Designing a two-helix minibinder against a cro/C1-type helix-turn-helix domain

Our target was an HTH cro/C1-type domain-containing protein from Coriobacteriales, and this was its sequence: MTHPASPIFRAMKDSAYTTFLAGLGRRLGAVRRSRGLSQERVAQMLDMDRVSIGYIEQGRRSPRLATLYRLATLYDVRVTDFFDFEETADEVLGRLVDDGPEA
We began from a 74-residue minibinder with this sequence: DDELEEFKELLDHLRRKFREFERIFNRRYRGKYGKKGAKKRSEAARRAILAAYFAGFAEFQDNFEDDFDDFLAD

This is the structural model for those sequences.
Amino acid sequence: MTHPASPIFRAMKDSAYTTFLAGLGRRLGAVRRSRGLSQERVAQMLDMDRVSIGYIEQGRRSPRLATLYRLATLYDVRVTDFFDFEETADEVLGRLVDDGPEA
Amino acid sequence: DDELEEFKELLDHLRRKFREFERIFNRRYRGKYGKKGAKKRSEAARRAILAAYFAGFAEFQDNFEDDFDDFLAD
């Protein structure tokens, strides 16, 4: 087992976290588009002035829990629906295995 | 109390999704690297990748717990 404090483990952890955020962001975008809503319109409806929906959907920013619940209400879904994305496993395989130390 | 229960249910759902992720990842990893070769290194790499992924998810869950405390403070 790679030591948790090692630079390699930390790099993998950071990449895994980024991969998870990317999957979540894409799922959020897919749900938003299914409702015919633009990112600007959603931000306006939620009175968000500091966090663009775009950064969240790109996986560049972790959404706050309150934002997720407000989005779920707006999109008429459950918060858990935002975490139904299987591409995260494919992305982890691609980024951490195919592009990582063995690639 | 109701908000706490809903949050606990969300965390339980996320843990179940991680178990499903582990099964899918292991199946796909072994499908790709199940051929002849450095089998011992491939299994060790698989375990290390999963450990790093779980550590990243733990950090994500910690952020949710912090957000939940802030949510209740409002």
């Amino acid at each position: 087992m790679t030591h948790p404090a090692s630079p390699i483990f930390r790099a993998m952890k950071d990449s895994a976290y980024t991969t998870f955020l990317a999957g979540l962001g894409r799922r959020l975008g897919a749900v938003r588009r299914s409702r015919g809503l633009s990112q600007e319109r959603v931000a306006q409806m939620l009175d968000m002035d500091r966090v663009s929906i775009g950064y969240i959907e790109q996986g560049r920013r972790s959404p706050r829990l309150a934002t997720l619940y407000r989005l779920a209400t707006l999109y008429d879904v459950r918060v858990t629906d935002f975490f139904d994305f299987e591409e995260t496993a494919d992305e982890v395989l691609g980024r951490l295995v195919d592009d990582g130390p063995e690639a | 109390d109701d908000e706490l229960e809903e949050f606990k249910e969300l965390l339980d759902h996320l843990r179940r999704k991680f178990r499903e992720f582990e099964r899918i990842f292991n199946r796909r990893y072994r499908g790709k690297y199940g051929k002849k070769g450095a089998k011992k290194r491939s299994e060790a790499a698989r375990r290390a990748i999963l450990a790093a992924y779980f550590a990243g998810f733990a950090e994500f869950q910690d952020n949710f717990e912090d957000d939940f405390d802030d949510f209740l403070a409002d």

Domains of this family commonly bind DNA. The site we worked on was mostly greasy, built from target residues such as Phe9, Met12, Phe20, Leu65, Phe83, Val92, Leu93 and Val97. Charged residues lay among them: Lys13, Arg64, Asp84, Glu86 and Asp90. The starting binder covered this surface with two helices. Helix 1 placed Phe7, Leu10, Phe21 and Phe25 on the target, and helix 2 placed Ile49, Phe60, Phe64 and Phe68 there. Several charged pairs surrounded that core.

Everything here, structures and outcomes alike, was computed; nothing was measured at the bench. In each round, one or more edits were made to the best design so far, which I will call the baseline.

The first round had a single edit, Ile49 to Leu, in helix 2 of the binder. Predicted affinity decreased, and the baseline stayed as it was. Ile49 had rested against target Leu96 and Val97, while the model gave Leu49 no placement we could trust. Both side chains are greasy and of similar size, so the contacts do not explain the loss. A difference in branching, and so in fit, is one possibility.

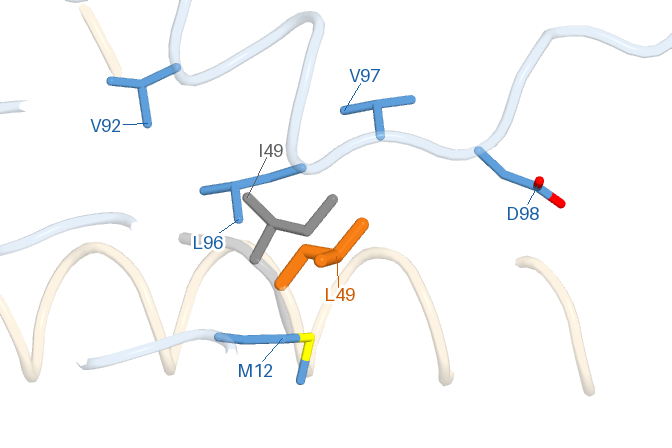
Binder edit Ile49 to Leu, old side chain gray and new one orange, with target residues Met12, Val92, Leu96, Val97 and Asp98 in blue. In every panel, a dashed line is a polar contact in that particular model; the text follows the consensus of the predictions, so the two can differ.

The next round combined Lys36 to Arg, in the loop, with Phe57 to Tyr and Asp67 to Gln, both in helix 2. Together they were predicted to strengthen binding, and the triple variant became the baseline. Residue 36 had no steady target contact before or after. Tyr57 kept the packing on target Phe20. Gln67 gave up Asp67's salt bridge with target Arg64, but still packed on Arg64 and Leu65 and kept its hydrogen bond to the backbone of Leu65. Elsewhere, binder Phe71 gained packing on target Tyr69, and binder Asp70 lost its salt bridge with Arg64. The contacts do not show why losing two salt bridges came with a gain, and no single edit can take the credit.

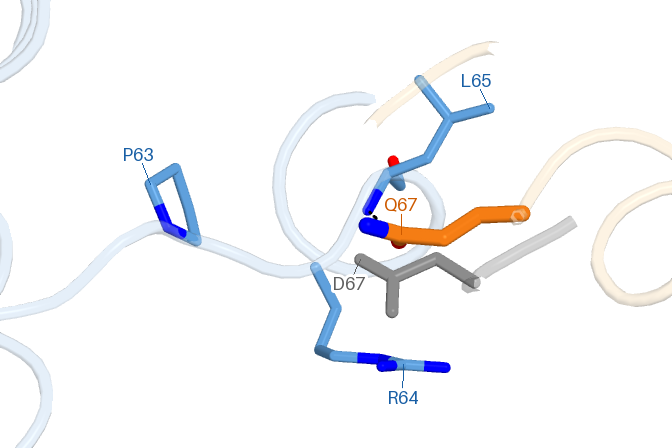
Binder edit Asp67 to Gln, with target residues Pro63, Arg64 and Leu65.

Then came Lys17 to Leu in helix 1, paired with Phe71 to Ile in helix 2. Predicted affinity decreased, so the baseline was kept. Lys17 had packed on target Phe85 and hydrogen-bonded to its backbone; Leu17 kept only the packing. Phe71 had covered target Leu65, Ala66 and Tyr69, whereas Ile71 held on to Ala66 alone. Binder Phe21 also lost its contact with Val92. A likely reason is that leucine cannot make the lysine's hydrogen bond and isoleucine offers no aromatic face, though the pair cannot be separated.

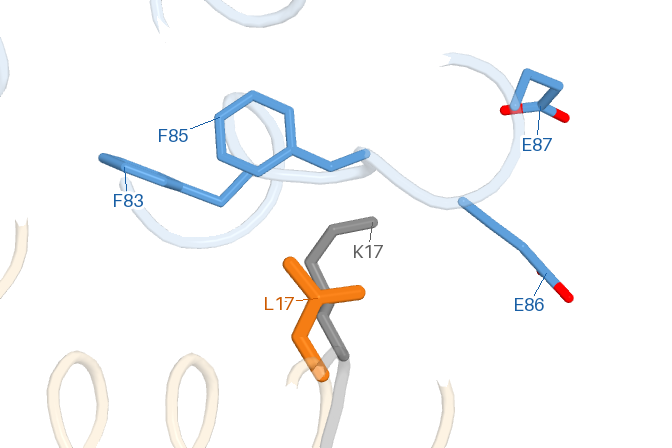
Binder edit Lys17 to Leu, with target residues Phe83, Phe85, Glu86 and Glu87.

The following round made three edits: Lys32 to His in helix 1, and Ala51 to Phe and Gly56 to Ile in helix 2. Predicted affinity fell sharply, and the baseline did not move. Lys32 had formed a salt bridge with target Asp98. Ala51 had packed on target Phe9, and Gly56 had only grazed Lys13, Ala16, Tyr17 and Phe20. None of the three new side chains was placed with confidence. Two small residues had become bulky ones at the interface, so crowding is a reasonable suspicion, but the histidine may have contributed.

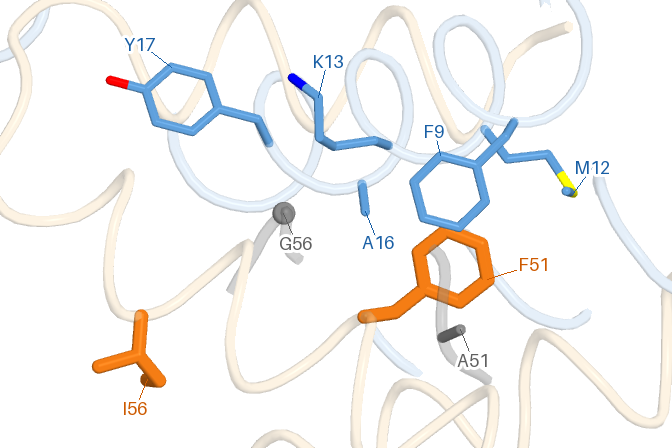
Binder edits Ala51 to Phe and Gly56 to Ile, laid onto the earlier design's pose, with target residues Phe9, Met12, Lys13, Ala16 and Tyr17.

Next were Phe25 to Val in helix 1 and Glu59 to Arg in helix 2. The pair was predicted to weaken binding, and the baseline stood. Phe25 had packed on target Leu93. Glu59 had packed on target Tyr17 and paired with the positive charge of target Lys13. The variant's own contacts could not be read reliably. Arginine would set like charge against Lys13, and valine is much smaller than phenylalanine; either change could have hurt.

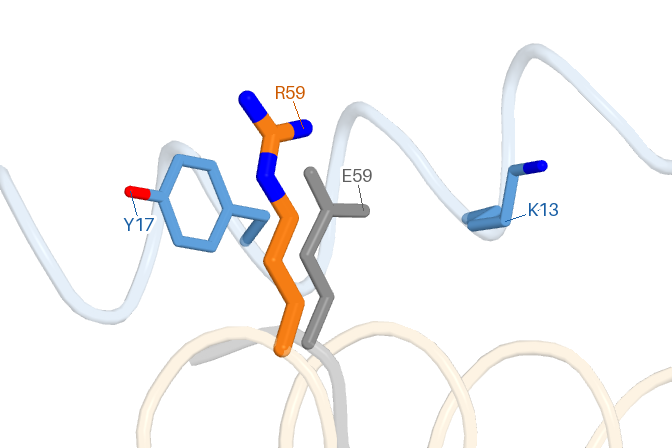
Binder edit Glu59 to Arg, with target residues Lys13 and Tyr17.

The next three edits were Glu9 to Tyr in helix 1, with Ala52 to Leu and Ala55 to Tyr in helix 2. Predicted affinity dropped by a large margin, and the baseline was unchanged. Glu9 had formed a salt bridge with target Arg78. Ala52 had sat on target Phe9 and Met12, and Ala55 on Phe9 and Lys13. The model was unsure where the replacements went. Tyrosine cannot supply glutamate's charge, and the alanines had both grown considerably, so lost charge pairing and crowding are both plausible.

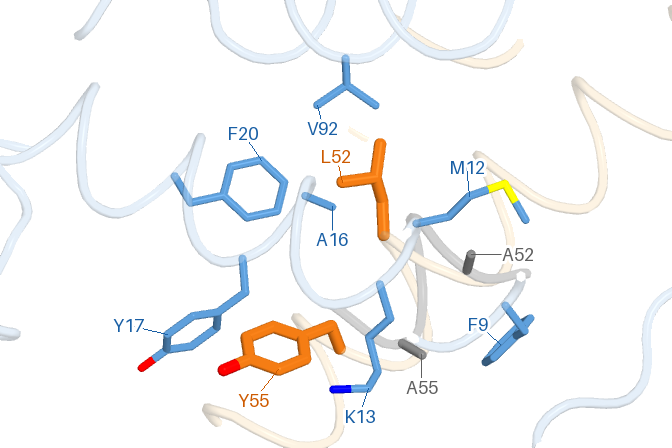
Binder edits Ala55 to Tyr and Ala52 to Leu, laid onto the earlier design's pose, with target residues Phe9, Met12, Lys13, Ala16, Tyr17, Phe20 and Val92.

A single edit followed, Phe7 to Leu, near the start of helix 1. It was predicted to weaken binding strongly, and the baseline held. Phe7 had packed on target Leu65, and no dependable position emerged for Leu7. With nothing else changed, the loss belongs to this substitution. Leucine is still greasy, so the smaller, non-aromatic side chain probably filled the spot less well.

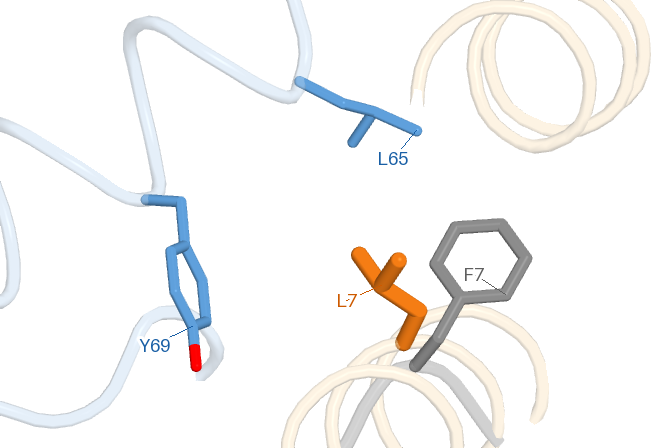
Binder edit Phe7 to Leu, with target residues Leu65 and Tyr69.

His13 to Asn in helix 1 was then tried together with Ala51 to Trp in helix 2. Predicted affinity decreased greatly, leaving the baseline in place. His13 had packed on target Phe83 and hydrogen-bonded to its backbone, while Ala51 had lain against target Phe9. Neither new side chain had a trustworthy pose. Tryptophan is far larger than alanine, so crowding is again the simplest guess, with asparagine's share unknown.

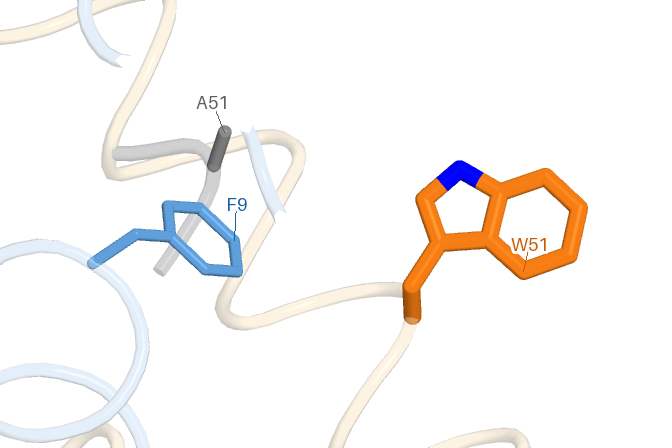
Binder edit Ala51 to Trp, laid onto the earlier design's pose, with target residue Phe9.

Two helix 1 edits came next, Phe21 to Trp and Lys32 to Leu. Predicted affinity went down, and the baseline remained. Trp21 reached target Phe20, Phe85 and Ala89, but gave up Phe21's contact with Val92. Leu32 packed on target Val97 in place of Lys32's salt bridge with Asp98. Around them, binder Lys17 lost both its contacts with Phe85 and binder Tyr33 came off Val97, while Tyr53 gained Leu93 and Phe60 gained Phe85. The larger tryptophan may have displaced its neighbors, so its new contacts came at a price.

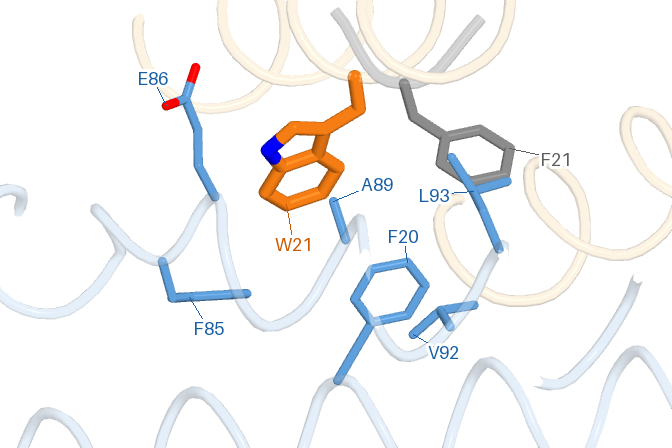
Binder edit Phe21 to Trp, with target residues Phe20, Phe85, Glu86, Ala89, Val92 and Leu93.

Phe25 to Met in helix 1 was next paired with Phe64 to Gln in helix 2. The result was a steep predicted loss of affinity, and the baseline carried on. Phe25 had packed on target Leu93, and Phe64 on Leu65, Leu68 and Phe83. The new contacts were too uncertain to interpret. Polar glutamine is a poor match for that greasy trio, but this round could not say how much each edit cost.

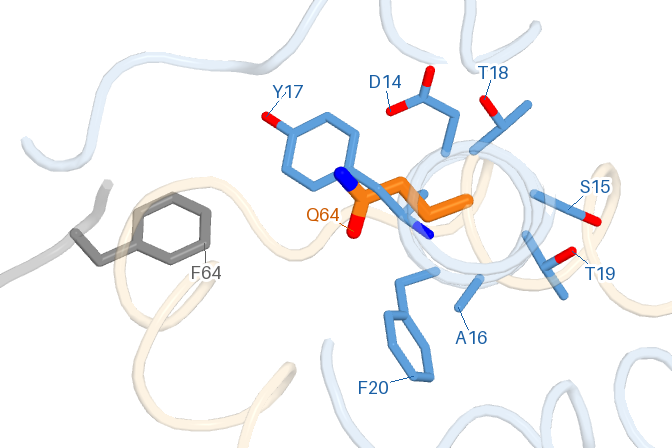
Binder edit Phe64 to Gln, laid onto the earlier design's pose, with target residues Asp14, Ser15, Ala16, Tyr17, Thr18, Thr19 and Phe20.

Another triple followed: His13 to Glu in helix 1, Arg36 to Tyr in the loop and Ala48 to Val in helix 2. It was predicted to weaken binding severely, and the baseline survived. His13 had held target Phe83 and its backbone, Ala48 had touched target Thr2, and Arg36 had no steady contact. No new contact could be assigned with confidence. Glutamate would bring negative charge close to target Asp84, Phe83's neighbor in sequence, which may have been part of the problem.

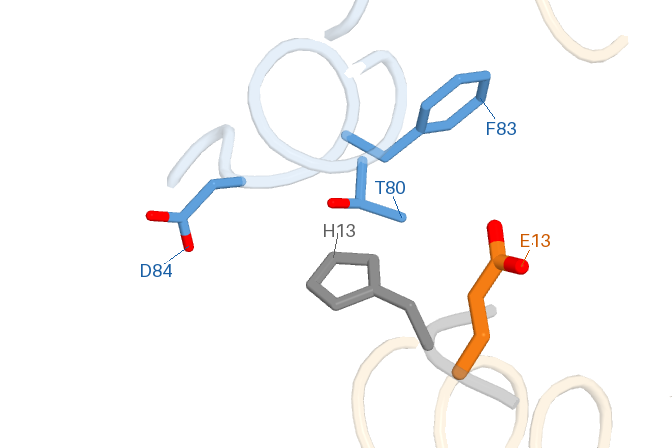
Binder edit His13 to Glu, laid onto the earlier design's pose, with target residues Thr80, Phe83 and Asp84.

Then helix 2 had one edit, Gly56 to Met. Predicted affinity increased, and this became the baseline. Gly56 had made only faint contact with the target, but Met56 packed on Ala16, Tyr17 and Phe20. Binder Ala48 also gained Met12, while His13 lost its hydrogen bond to the backbone of Phe83, and Phe60 lost Leu21 and Leu24. A long, greasy side chain probably covered surface that glycine could not, outweighing those losses.

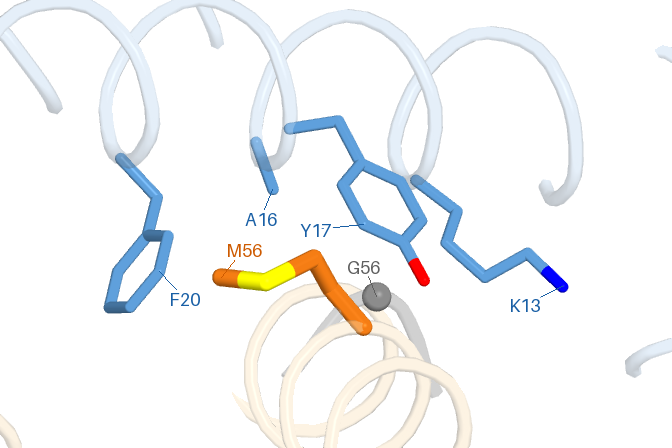
Binder edit Gly56 to Met, with target residues Lys13, Ala16, Tyr17 and Phe20.

Two helix 1 edits came after that, Glu6 to Ser and His13 to Lys. Predicted affinity increased again, and the pair was carried forward. Glu6 had hardly met target Tyr69; Ser6 hydrogen-bonded to it, and the backbone of binder Phe7 did so too. His13 had packed on target Thr80 and hydrogen-bonded to Asp84, whereas Lys13 packed on Thr80 and Phe83 and formed a salt bridge with Asp84. Binder Phe71 gained Ala66, but Ile49 lost Val97 and Phe64 lost Phe83. Lysine's positive charge suits Asp84, though the serine may share the credit.

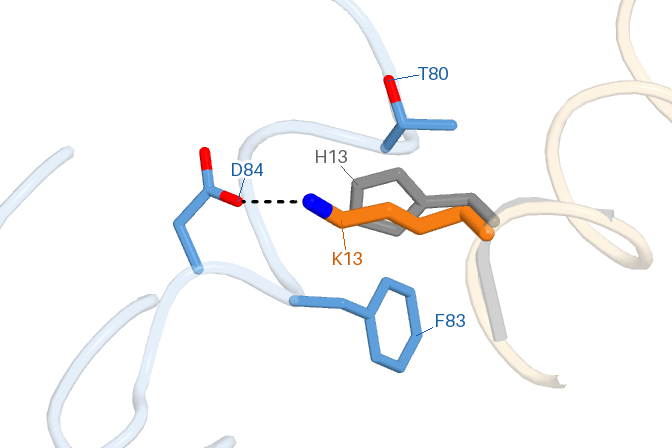
Binder edit His13 to Lys, with target residues Thr80, Phe83 and Asp84.

Lys17 to Glu in helix 1 was then combined with Phe64 to Val in helix 2. Predicted affinity fell heavily, and the baseline stayed put. Lys17 had packed on target Phe20 and Phe85 and bonded to Phe85's backbone; Glu17 only brushed Phe85. Val64 kept Leu65 but lost Leu68. Three other binder residues, Leu10, Ala52 and Tyr53, each lost a contact, while Tyr29 gained Val97 and Ala45 gained Pro101. Glutamate's charge sits badly near target Asp84 and Glu86, and valine covers less than phenylalanine, so both edits are suspects.

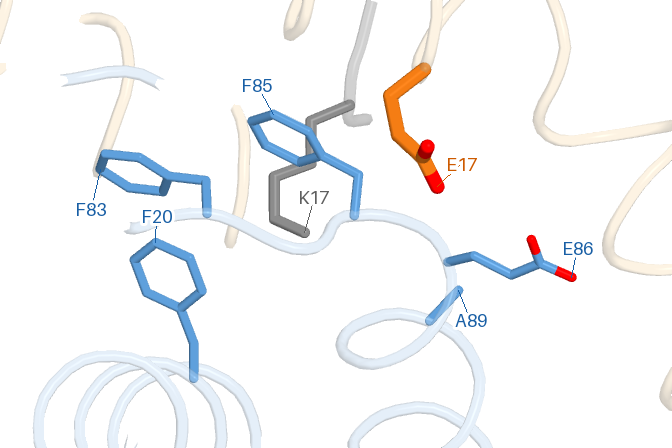
Binder edit Lys17 to Glu, with target residues Phe20, Phe83, Phe85, Glu86 and Ala89.

Phe60 to Tyr, in helix 2, was made alone. It was predicted to weaken binding by a wide margin, so the baseline was retained. Phe60 had packed on target Tyr17, Phe20 and Phe83, and the pose of Tyr60 was not reliable. Tyrosine differs from phenylalanine by one hydroxyl, so a polar group in a greasy spot is the likely trouble.

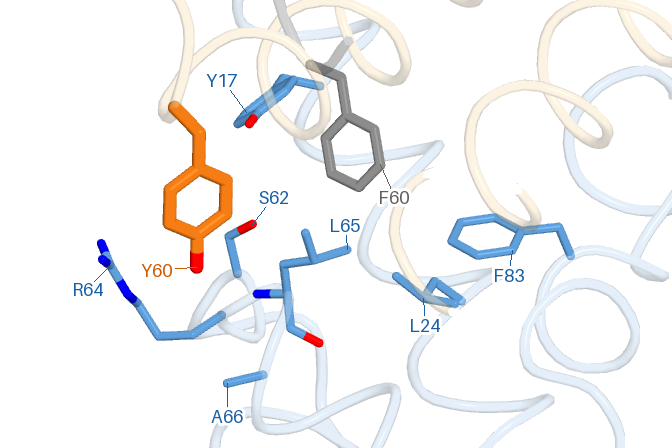
Binder edit Phe60 to Tyr, laid onto the earlier design's pose, with target residues Tyr17, Leu24, Ser62, Arg64, Leu65, Ala66 and Phe83.

The same edit returned alongside Phe25 to Leu and Lys32 to Arg, both in helix 1. Predicted affinity again dropped far below the baseline, which was kept. Phe25 had packed on target Leu93, and Lys32 by now had no steady contact. The new side chains could not be placed securely. Tyr60 had already been costly alone, so this round said little about the other two.

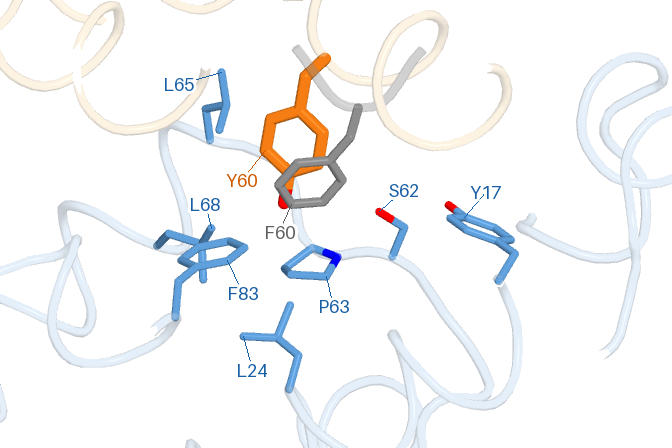
Binder edit Phe60 to Tyr, with target residues Tyr17, Leu24, Ser62, Pro63, Leu65, Leu68 and Phe83.

Finally, Phe25 to Met was tested by itself in helix 1. It was predicted to weaken binding greatly, and the baseline stood. Phe25 had packed on target Leu93, and Met25 had no clear pose. Methionine is greasy too, so the missing aromatic ring is the likeliest reason.

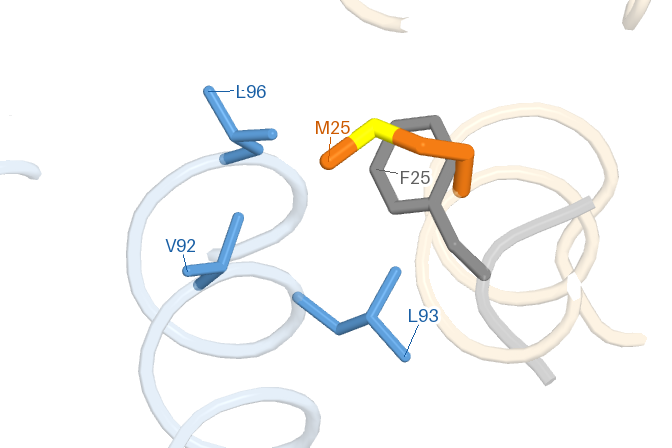
Binder edit Phe25 to Met, laid onto the earlier design's pose, with target residues Val92, Leu93 and Leu96.

The best design overall was therefore the one that had gained Ser6 and Lys13, with Arg36, Met56, Tyr57 and Gln67 already in place. Its predicted affinity was far above the starting design's, and its modelled interface was confident: DDELESFKELLDKLRRKFREFERIFNRRYRGKYGKRGAKKRSEAARRAILAAYFAMYAEFQDNFEDQFDDFLAD

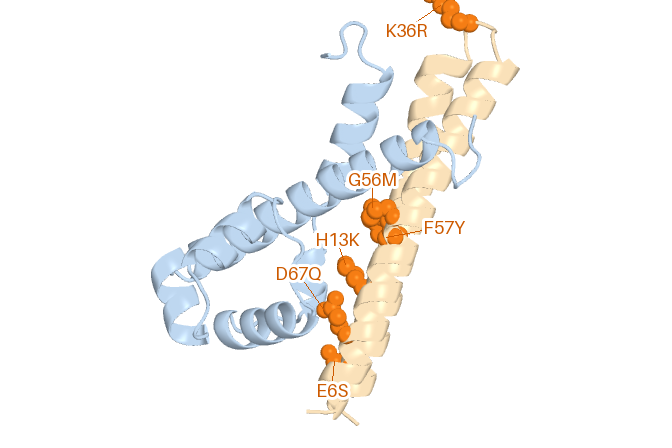
The whole final complex, target pale blue and binder pale orange, with the side chains that differ from the start as orange spheres.

So what did this target want, as far as the predictions go? They favored phenylalanine at binder positions 7, 25 and 60, facing target Leu65, Leu93 and the Tyr17, Phe20 and Phe83 cluster. Single edits showed large losses there for Leu7, Met25 and Tyr60. Phe64 looked worth keeping as well, though its replacements were only tried in company. Ile49 was preferred to leucine.

At position 56 they favored methionine, which reached Ala16, Tyr17 and Phe20; isoleucine there appeared only in a losing triple. Alanines 51, 52 and 55, close to target Phe9, seemed best left small, again on evidence from combined edits.

For charge, they favored lysine at 13, beside target Asp84, and at 17, by the backbone of Phe85. Glutamate at either position came with a large loss, always alongside other edits. Glu59 suited target Lys13, and arginine there looked unwise. Gln67 belonged to a winning set, but its own contribution remained unknown, as did the best choice at 32. In short, the predictions favored aromatic rings on the greasy patches, small residues near Phe9, and positive charge near Asp84, and advised against negative charge there or polar groups in the greasy core.